# Designing a minibinder against an Arf-GAP domain-containing protein

The target was an Arf-GAP domain-containing protein from Bilateria.

Target sequence: FSESALEGVGNGWTVTGAKRKQEEKHLKMLREMTSLPPNRKCFDCDQRGPTYANMTVGSFVCTTCSGILRGLNPPHRVKSISMTTFTQQEIEFLQKHSNEVCKHIWLGLYDDKSSVVPDFREPQKVKEFLQEKYEKKRW

Starting binder sequence: SEARMRRQREFLASIIRDSRDLREMRRKVRIMILDIEQEMEEMGEEEEEDLRMYRRMRRQLREALRLFRRDPQGFLRRLRELAQ

Predicted starting complex, target first:
């Protein structure tokens, strides 16, 4: 397939059309990733059906935790899986990490029996837990 | 574009369906507004039509939020209309 054929439809909409197709491909890949067992629950609070990607660490999180993560110091960069666009590099970053890898990085010393589990219905308690995890790197 | 608007409506519908109460719904709508603002900051001049759509949705969500305290059922009704 010649280079002129790739650019031959290249009035501005060809670039726009290729961008749209890539966005749809990336959305499909994200849906496939979040259907895998480690990624079916929010990395930070265990709520089912994550709706955001945490681009700072490579995890999948729920809407509530995405809001809390933006308030950390430093803030985490989060992106809605369905409403934002991802680059190929961002997709590859998420594929390499996911919730399972992030568990080993950020919860390596976490012990369910000795650690206080916050009530995830209380956003301030969840924020304090995430500050221990990400800012103080407790585990 | 039409796909981005459809995805926004579907996301809002999921907030309405999955929230336990109106306070949680309001909190998630505020987060959705932050998402919209973040995406708008990444748009260039070639995306002006999408930018106008995002501004409209943000404005409509903000208007719905103003109803929350005085007319909570109106808040819910407005969100349902926006999700269609």

Every structure and effect described here was computed from a model of the complex, and none was measured.

## Mutant 1

Three changes, A to R at position 3, Q to M at position 8 and K to H at position 28, were together predicted to strengthen binding. In the binder's first helix, R3 formed salt bridges with target E23 and E24 where alanine had made no lasting contact, although it also approached the like-charged target R20. M8 settled against target M83, which glutamine had only grazed. In the second helix, H28 kept the contact with target T63 and added a hydrogen bond to T64. This mutant became the parent sequence.

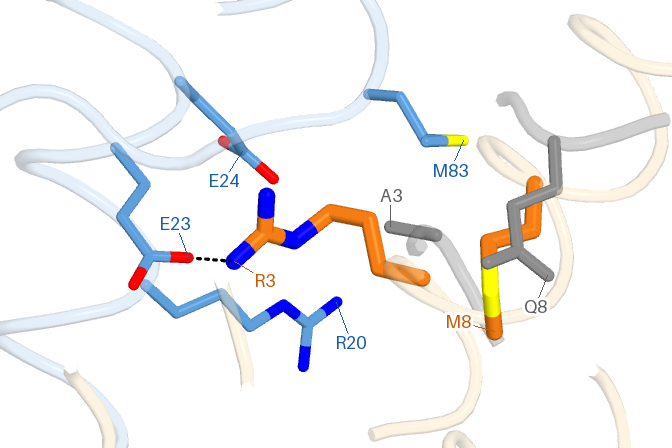
A to R at position 3 and Q to M at position 8 beside target R20, E23, E24 and M83, with old side chains gray, new ones orange and target residues blue. The close-ups each come from a single predicted structure, whose polar contacts are dashed; the discussion ignores those that don't recur across predictions.

## Mutant 2

Changing D to G at position 35 was predicted to weaken binding. From the second helix, D35 had hydrogen-bonded to target Y52, lain against Y52 and M83, and formed a salt bridge with R70. Glycine, with no side chain, only brushed R70 and M83, and may also have loosened the helix. The parent sequence stayed as it was.

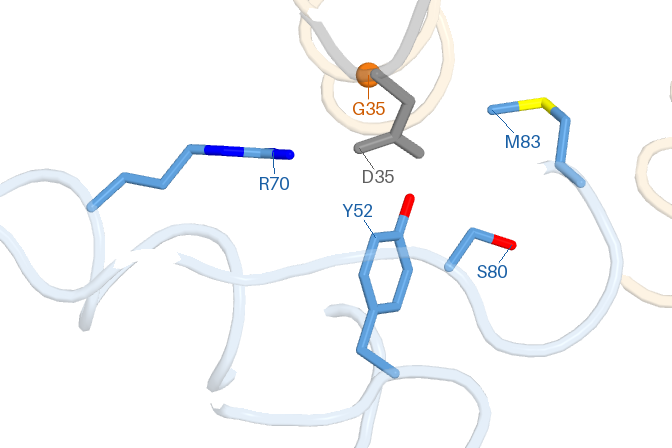
D to G at position 35, with target Y52, R70, S80 and M83.

## Mutant 3

E to D at position 47 left the ranking about the same and was not kept. This binder loop residue had only skimmed target K19, so little was lost when the shorter aspartate fell out of contact. Elsewhere, binder R20 came to rest on target R121, without evident benefit.

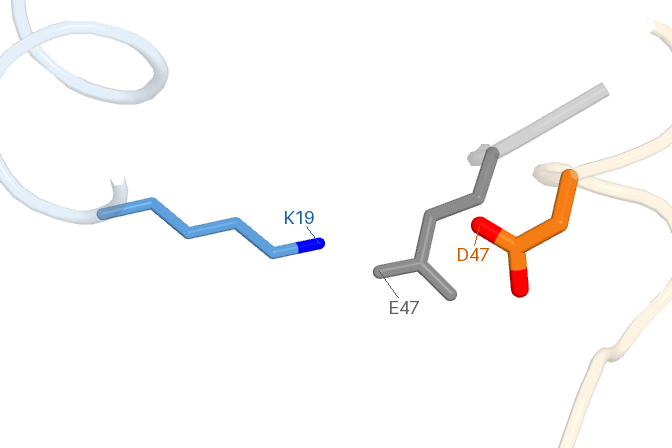
E to D at position 47, with target K19.

## Mutant 4

A mutant combining I to F at position 31, M to W at position 32 and E to L at position 39 ranked lower and was dropped. In the parent sequence, these second-helix residues had lain against target T63 and G67, M83, and T84, respectively. The mutant could not be placed reliably on the target. Two aromatic rings may have crowded a close-fitting surface, but no single change could be blamed.

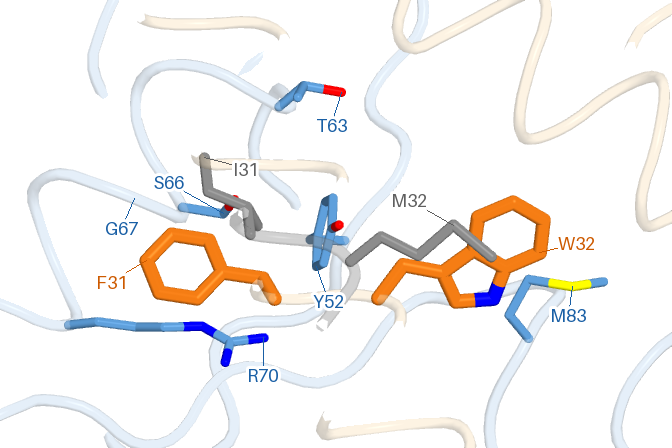
I to F at position 31 and M to W at position 32, with target Y52, T63, S66, G67, R70 and M83.

## Mutant 5

With H to L at position 28, the binder was predicted to bind worse, so histidine stayed. Leucine still covered target T63 but had no polar group to hydrogen-bond with T64. A new contact between binder R7 and target S82 apparently did not compensate.

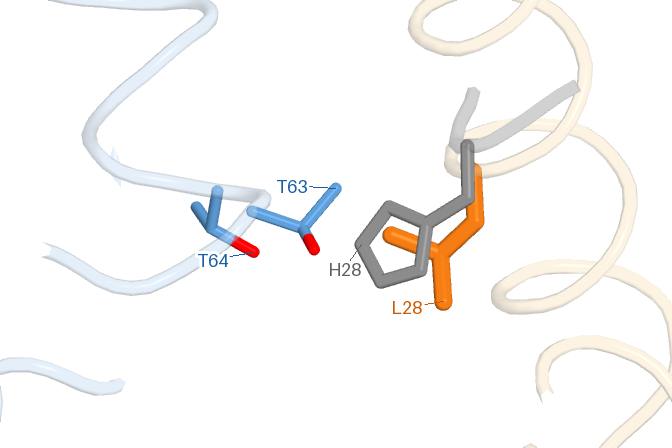
H to L at position 28, with target T63 and T64.

## Mutant 6

Changing I to M at position 31, D to N at position 35 and Y to F at position 54 lowered the ranking, and none was kept. The binding arrangement became too uncertain to read contacts from. Asparagine removed the charge that had paired with target R70, methionine put a more flexible chain where isoleucine had met T63 and G67, and phenylalanine removed a hydroxyl from a third-helix residue at the edge of target M83. Any of these could have contributed.

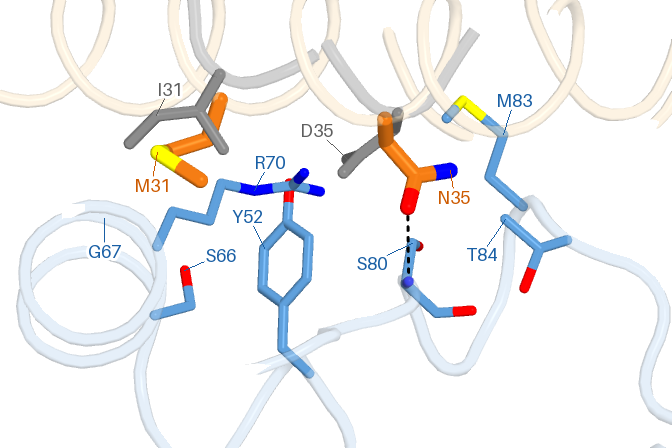
D to N at position 35 and I to M at position 31, with target Y52, S66, G67, R70 and M83.

## Mutant 7

Reverting H to K at position 28 was predicted to weaken binding, and histidine again stayed. Like leucine, lysine touched target T63 but missed the hydrogen bond to T64. This isolated histidine as a useful part of mutant 1, probably because its rigid ring held a polar nitrogen in the right place.

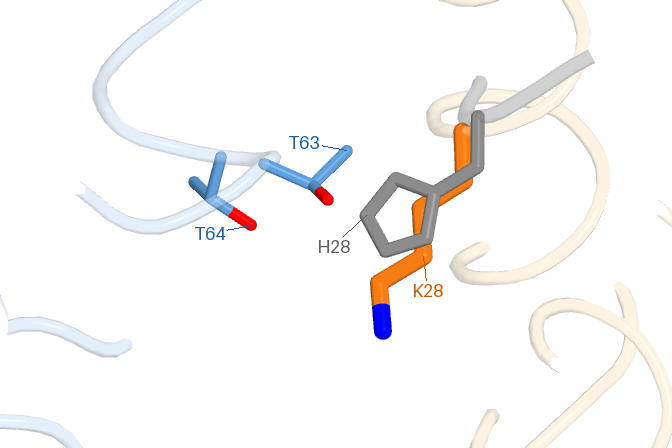
H to K at position 28, with target T63 and T64.

## Mutant 8

The mutant with V in place of D at position 35 ranked far lower and was discarded. No dependable complex emerged, so the explanation rested on chemistry: valine could replace neither the hydrogen bond to target Y52 nor the salt bridge with R70, and may have left both polar groups facing a greasy surface.

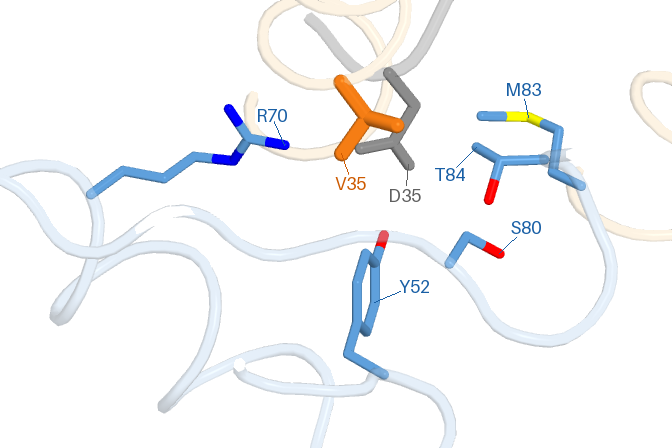
D to V at position 35, with target Y52, R70, S80, M83 and T84.

## Mutant 9

M to L at position 8 made no appreciable difference to predicted binding, and methionine was retained. Both side chains rested against target M83, suggesting that either hydrophobic shape suited this contact.

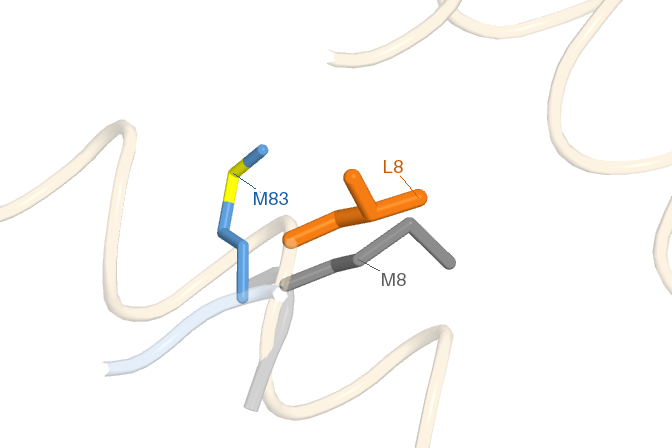
M to L at position 8, with target M83.

## Mutant 10

F to Q at position 11 was predicted to strengthen binding, giving a new parent sequence. From the first helix, phenylalanine had leaned on target Y52 and M83. Glutamine gave up Y52 but kept M83 and hydrogen-bonded to S80 and S82. Its amide seemed to satisfy serines that an aromatic ring could not, while the rest of the side chain still supplied some packing.

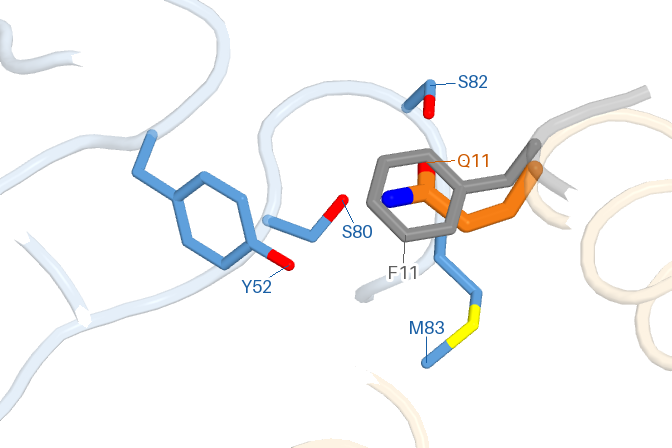
F to Q at position 11, with target Y52, S80, S82 and M83.

## Mutant 11

Tried in the new parent sequence, E to D at position 47 again left the ranking essentially unchanged and was not adopted. As before, the shorter side chain lost only a marginal contact with target K19.

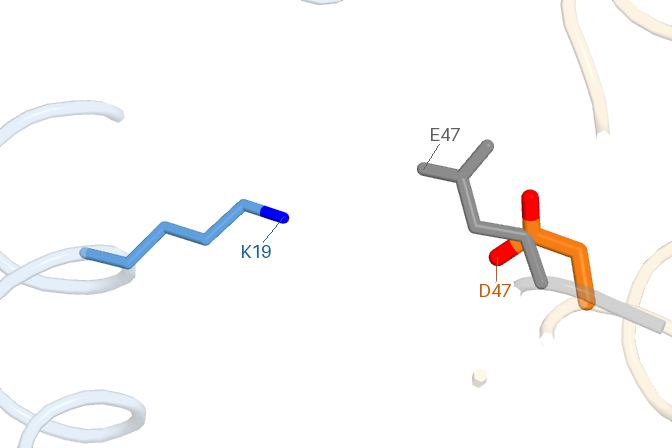
E to D at position 47, with target K19.

## Mutant 12

Shortening E to D at position 39 gave a mutant predicted to bind worse, so glutamate stayed. Both residues lay against target T84, and the contacts did not explain the difference. Aspartate's shorter reach or poorer fit in a helix might have mattered.

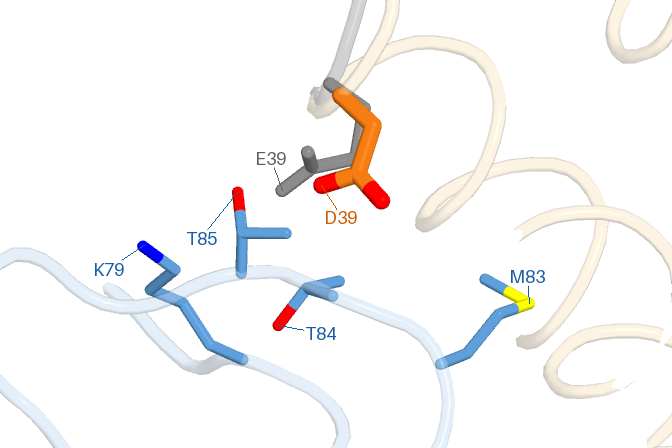
E to D at position 39, with target K79, M83, T84 and T85.

## Mutant 13

R to E at position 7 ranked lower and was rejected. In the first helix, arginine had loosely bordered target S82 through T85, whereas glutamate sat against S82. Binder Y54 gained a hydrogen bond to the backbone of target M83, while binder R3 lost its packing with target R20. These mixed shifts gave no clear cause, though a negative charge may have been unwelcome near target E23 and the loop's backbone carbonyls.

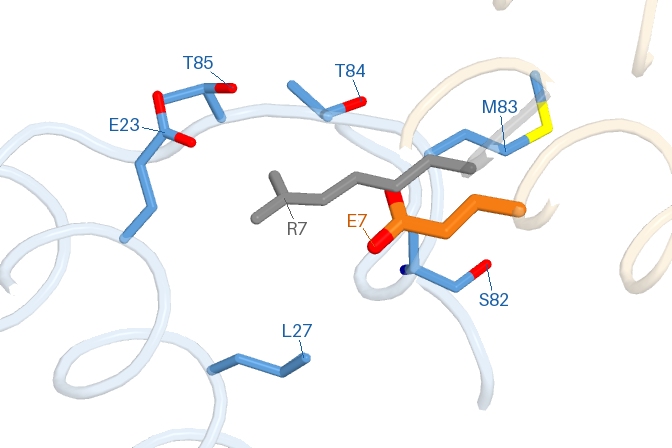
R to E at position 7, with target E23, L27, S82, M83, T84 and T85.

## Mutant 14

Together, L to A at position 34, D to T at position 35 and E to R at position 39 were predicted to strengthen binding, and all entered the parent sequence. T35 kept the packing with target Y52 and M83 and the hydrogen bond to Y52, while a hydrogen bond to R70 replaced the salt bridge. Threonine resembles valine in shape, so its hydroxyl plausibly made the difference between them, although the accompanying changes prevented a clean comparison. A34 made much less contact with target R70 than leucine had, and R39 remained against T84.

Elsewhere, binder R4 and E10 gained salt bridges with target E23 and R31, and binder R7 met target S82. Binder Q38 lost its hydrogen bond to the backbone of target V78, and binder E42 its salt bridge with target R77.

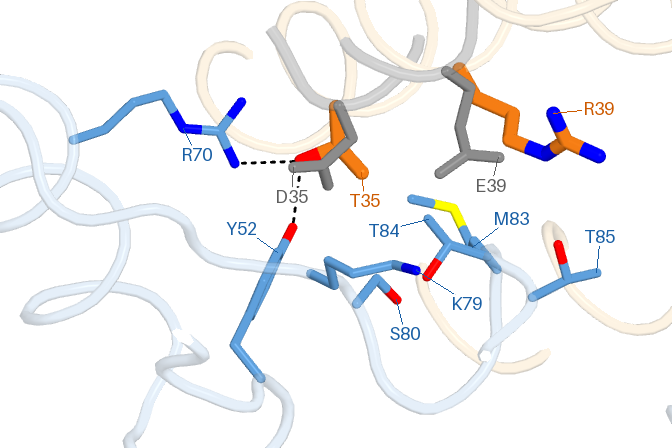
D to T at position 35 and E to R at position 39, with target Y52, R70, K79, M83 and T84.

## Mutant 15

D to E at position 50 was predicted to weaken binding and was not kept. Neither residue at this third-helix position made a lasting contact with the target, so the interface offered no explanation.

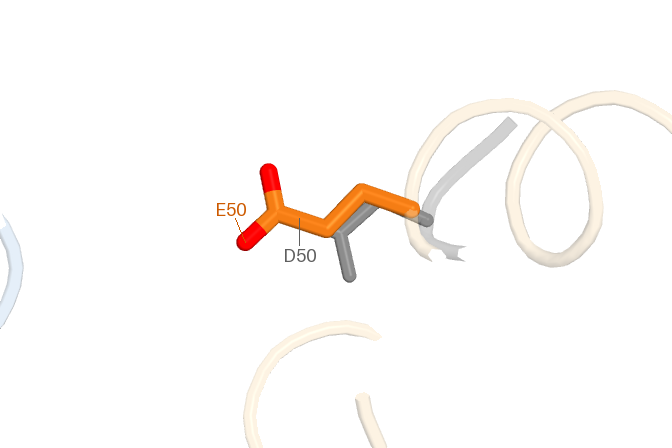
D to E at position 50, with no target residue near enough to be drawn.

## Mutant 16

Returning R to E at position 39 raised the ranking, and this mutant became the parent sequence. The contact with target T84 persisted, while binder Q38 regained the backbone of target V78, binder E42 regained target R77, and binder A34 settled against target R70. Binder E10 and E24 lost salt bridges with target R31 and R48, though binder R20 also moved away from the like-charged R48.

An acid probably suited the neighborhood of target R77 and K79 better than arginine did. The gain in mutant 14 thus appeared to come from A34, T35 or both.

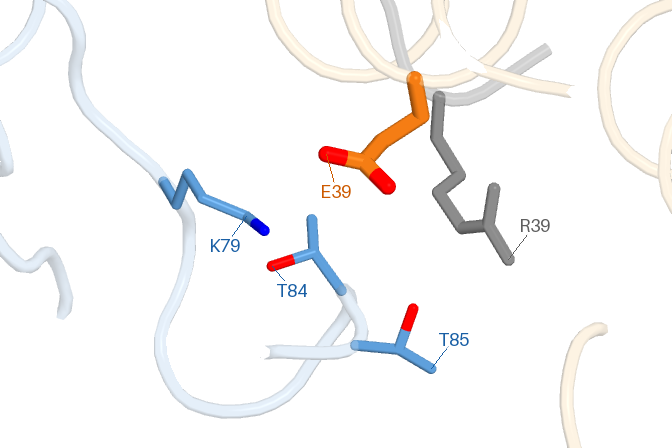
R to E at position 39, with target K79, T84 and T85.

## Mutant 17

With R to W at position 20, the binder was predicted to bind better, and the change was carried forward. In the loop between the binder's first two helices, arginine had pressed against target R121 despite their shared positive charge. Tryptophan kept the contact without the repulsion and could plausibly offer a cation–π interaction. Target R48 also gained a hydrogen bond with the backbone of binder D18 and a salt bridge with binder E24.

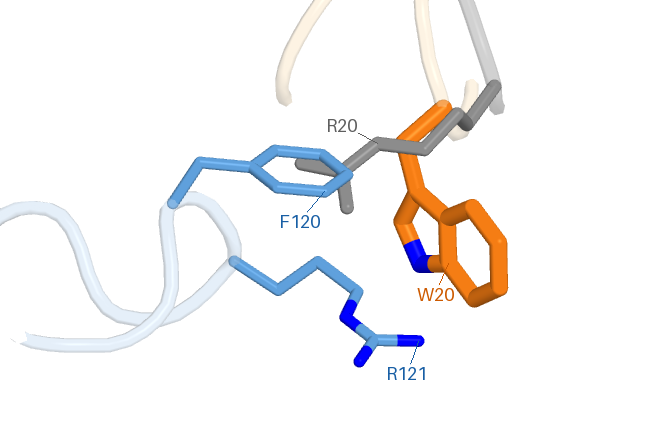
R to W at position 20, with target F120 and R121.

## Mutant 18

Combining M to L at position 8, Q to R at position 11 and D to R at position 18 was predicted to weaken binding sharply, and the parent sequence was retained. L8 still met target M83. R11 touched target T51 and M83 and hydrogen-bonded to T63, but abandoned S80 and S82. R18, at the end of the first helix, lost the backbone hydrogen bond to target R48 and only grazed G49 and T51. Binder R7 also lost target M83, and binder E24 lost target R48. Since L8 had been neutral earlier, the arginines were the likelier cause, though their effects could not be separated.

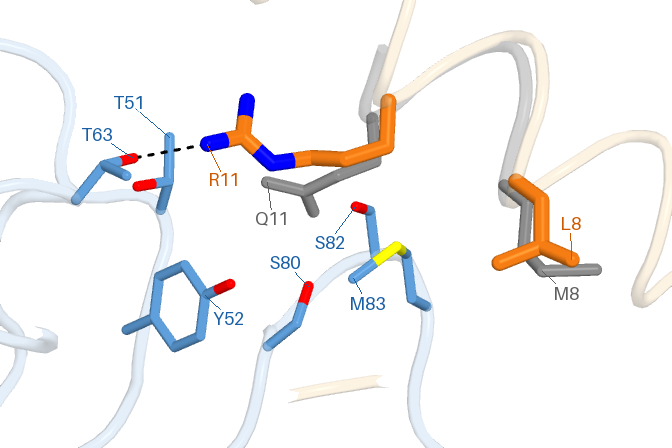
Q to R at position 11 and M to L at position 8, with target T51, Y52, T63, S80, S82 and M83.

## What the predictions favored

Mutant 17 was the best design, ranking far above the start with a confidently modelled interface. It carried R3, M8, Q11, W20, H28, A34 and T35.

Final binder sequence: SERRMRRMREQLASIIRDSWDLREMRRHVRIMIATIEQEMEEMGEEEEEDLRMYRRMRRQLREALRLFRRDPQGFLRRLRELAQ

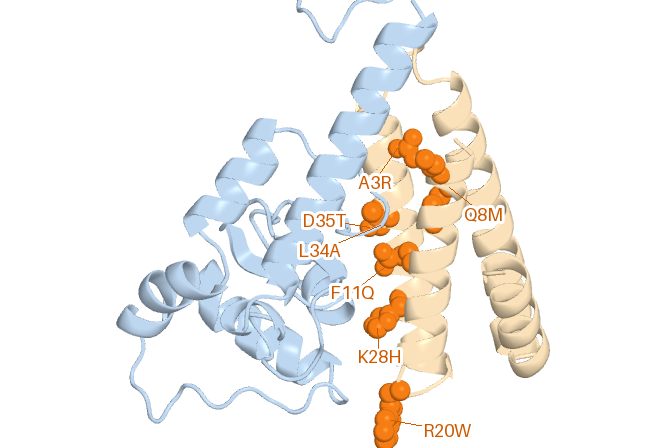
The final complex, with the target pale blue, the binder pale orange and side chains that differ from the start as orange spheres.

The predictions favored a hydrophobic collar around target M83, including binder M32 and methionine or leucine at position 8, bordered by well-placed polar groups. Binder position 11 did best with glutamine reaching target S80 and S82, and position 28 with histidine reaching T63 and T64. Position 35 suited a compact side chain able to engage both target Y52 and R70, either aspartate or threonine alongside A34. Binder I31 covered target T63 and G67, and Q38 bonded to R70 and the backbone of V78.

Around this center, the models favored arginines at binder positions 3, 4 and 7 near target E23 and the S82–T85 loop, glutamates at 24, 39 and 42 facing R48, T84 and R77, and tryptophan at 20 against R121. Position 47 mattered little.

The predictions argued against glycine or valine at binder position 35, leucine or lysine at 28, glutamate at 7 or 50, and aspartate at 39. They also disfavored arginine at 20 and 39, next to the target's own positive charges. Aromatic bulk at 31 and 32, and arginines at 11 and 18, looked unfavorable too, but were tested only in combination.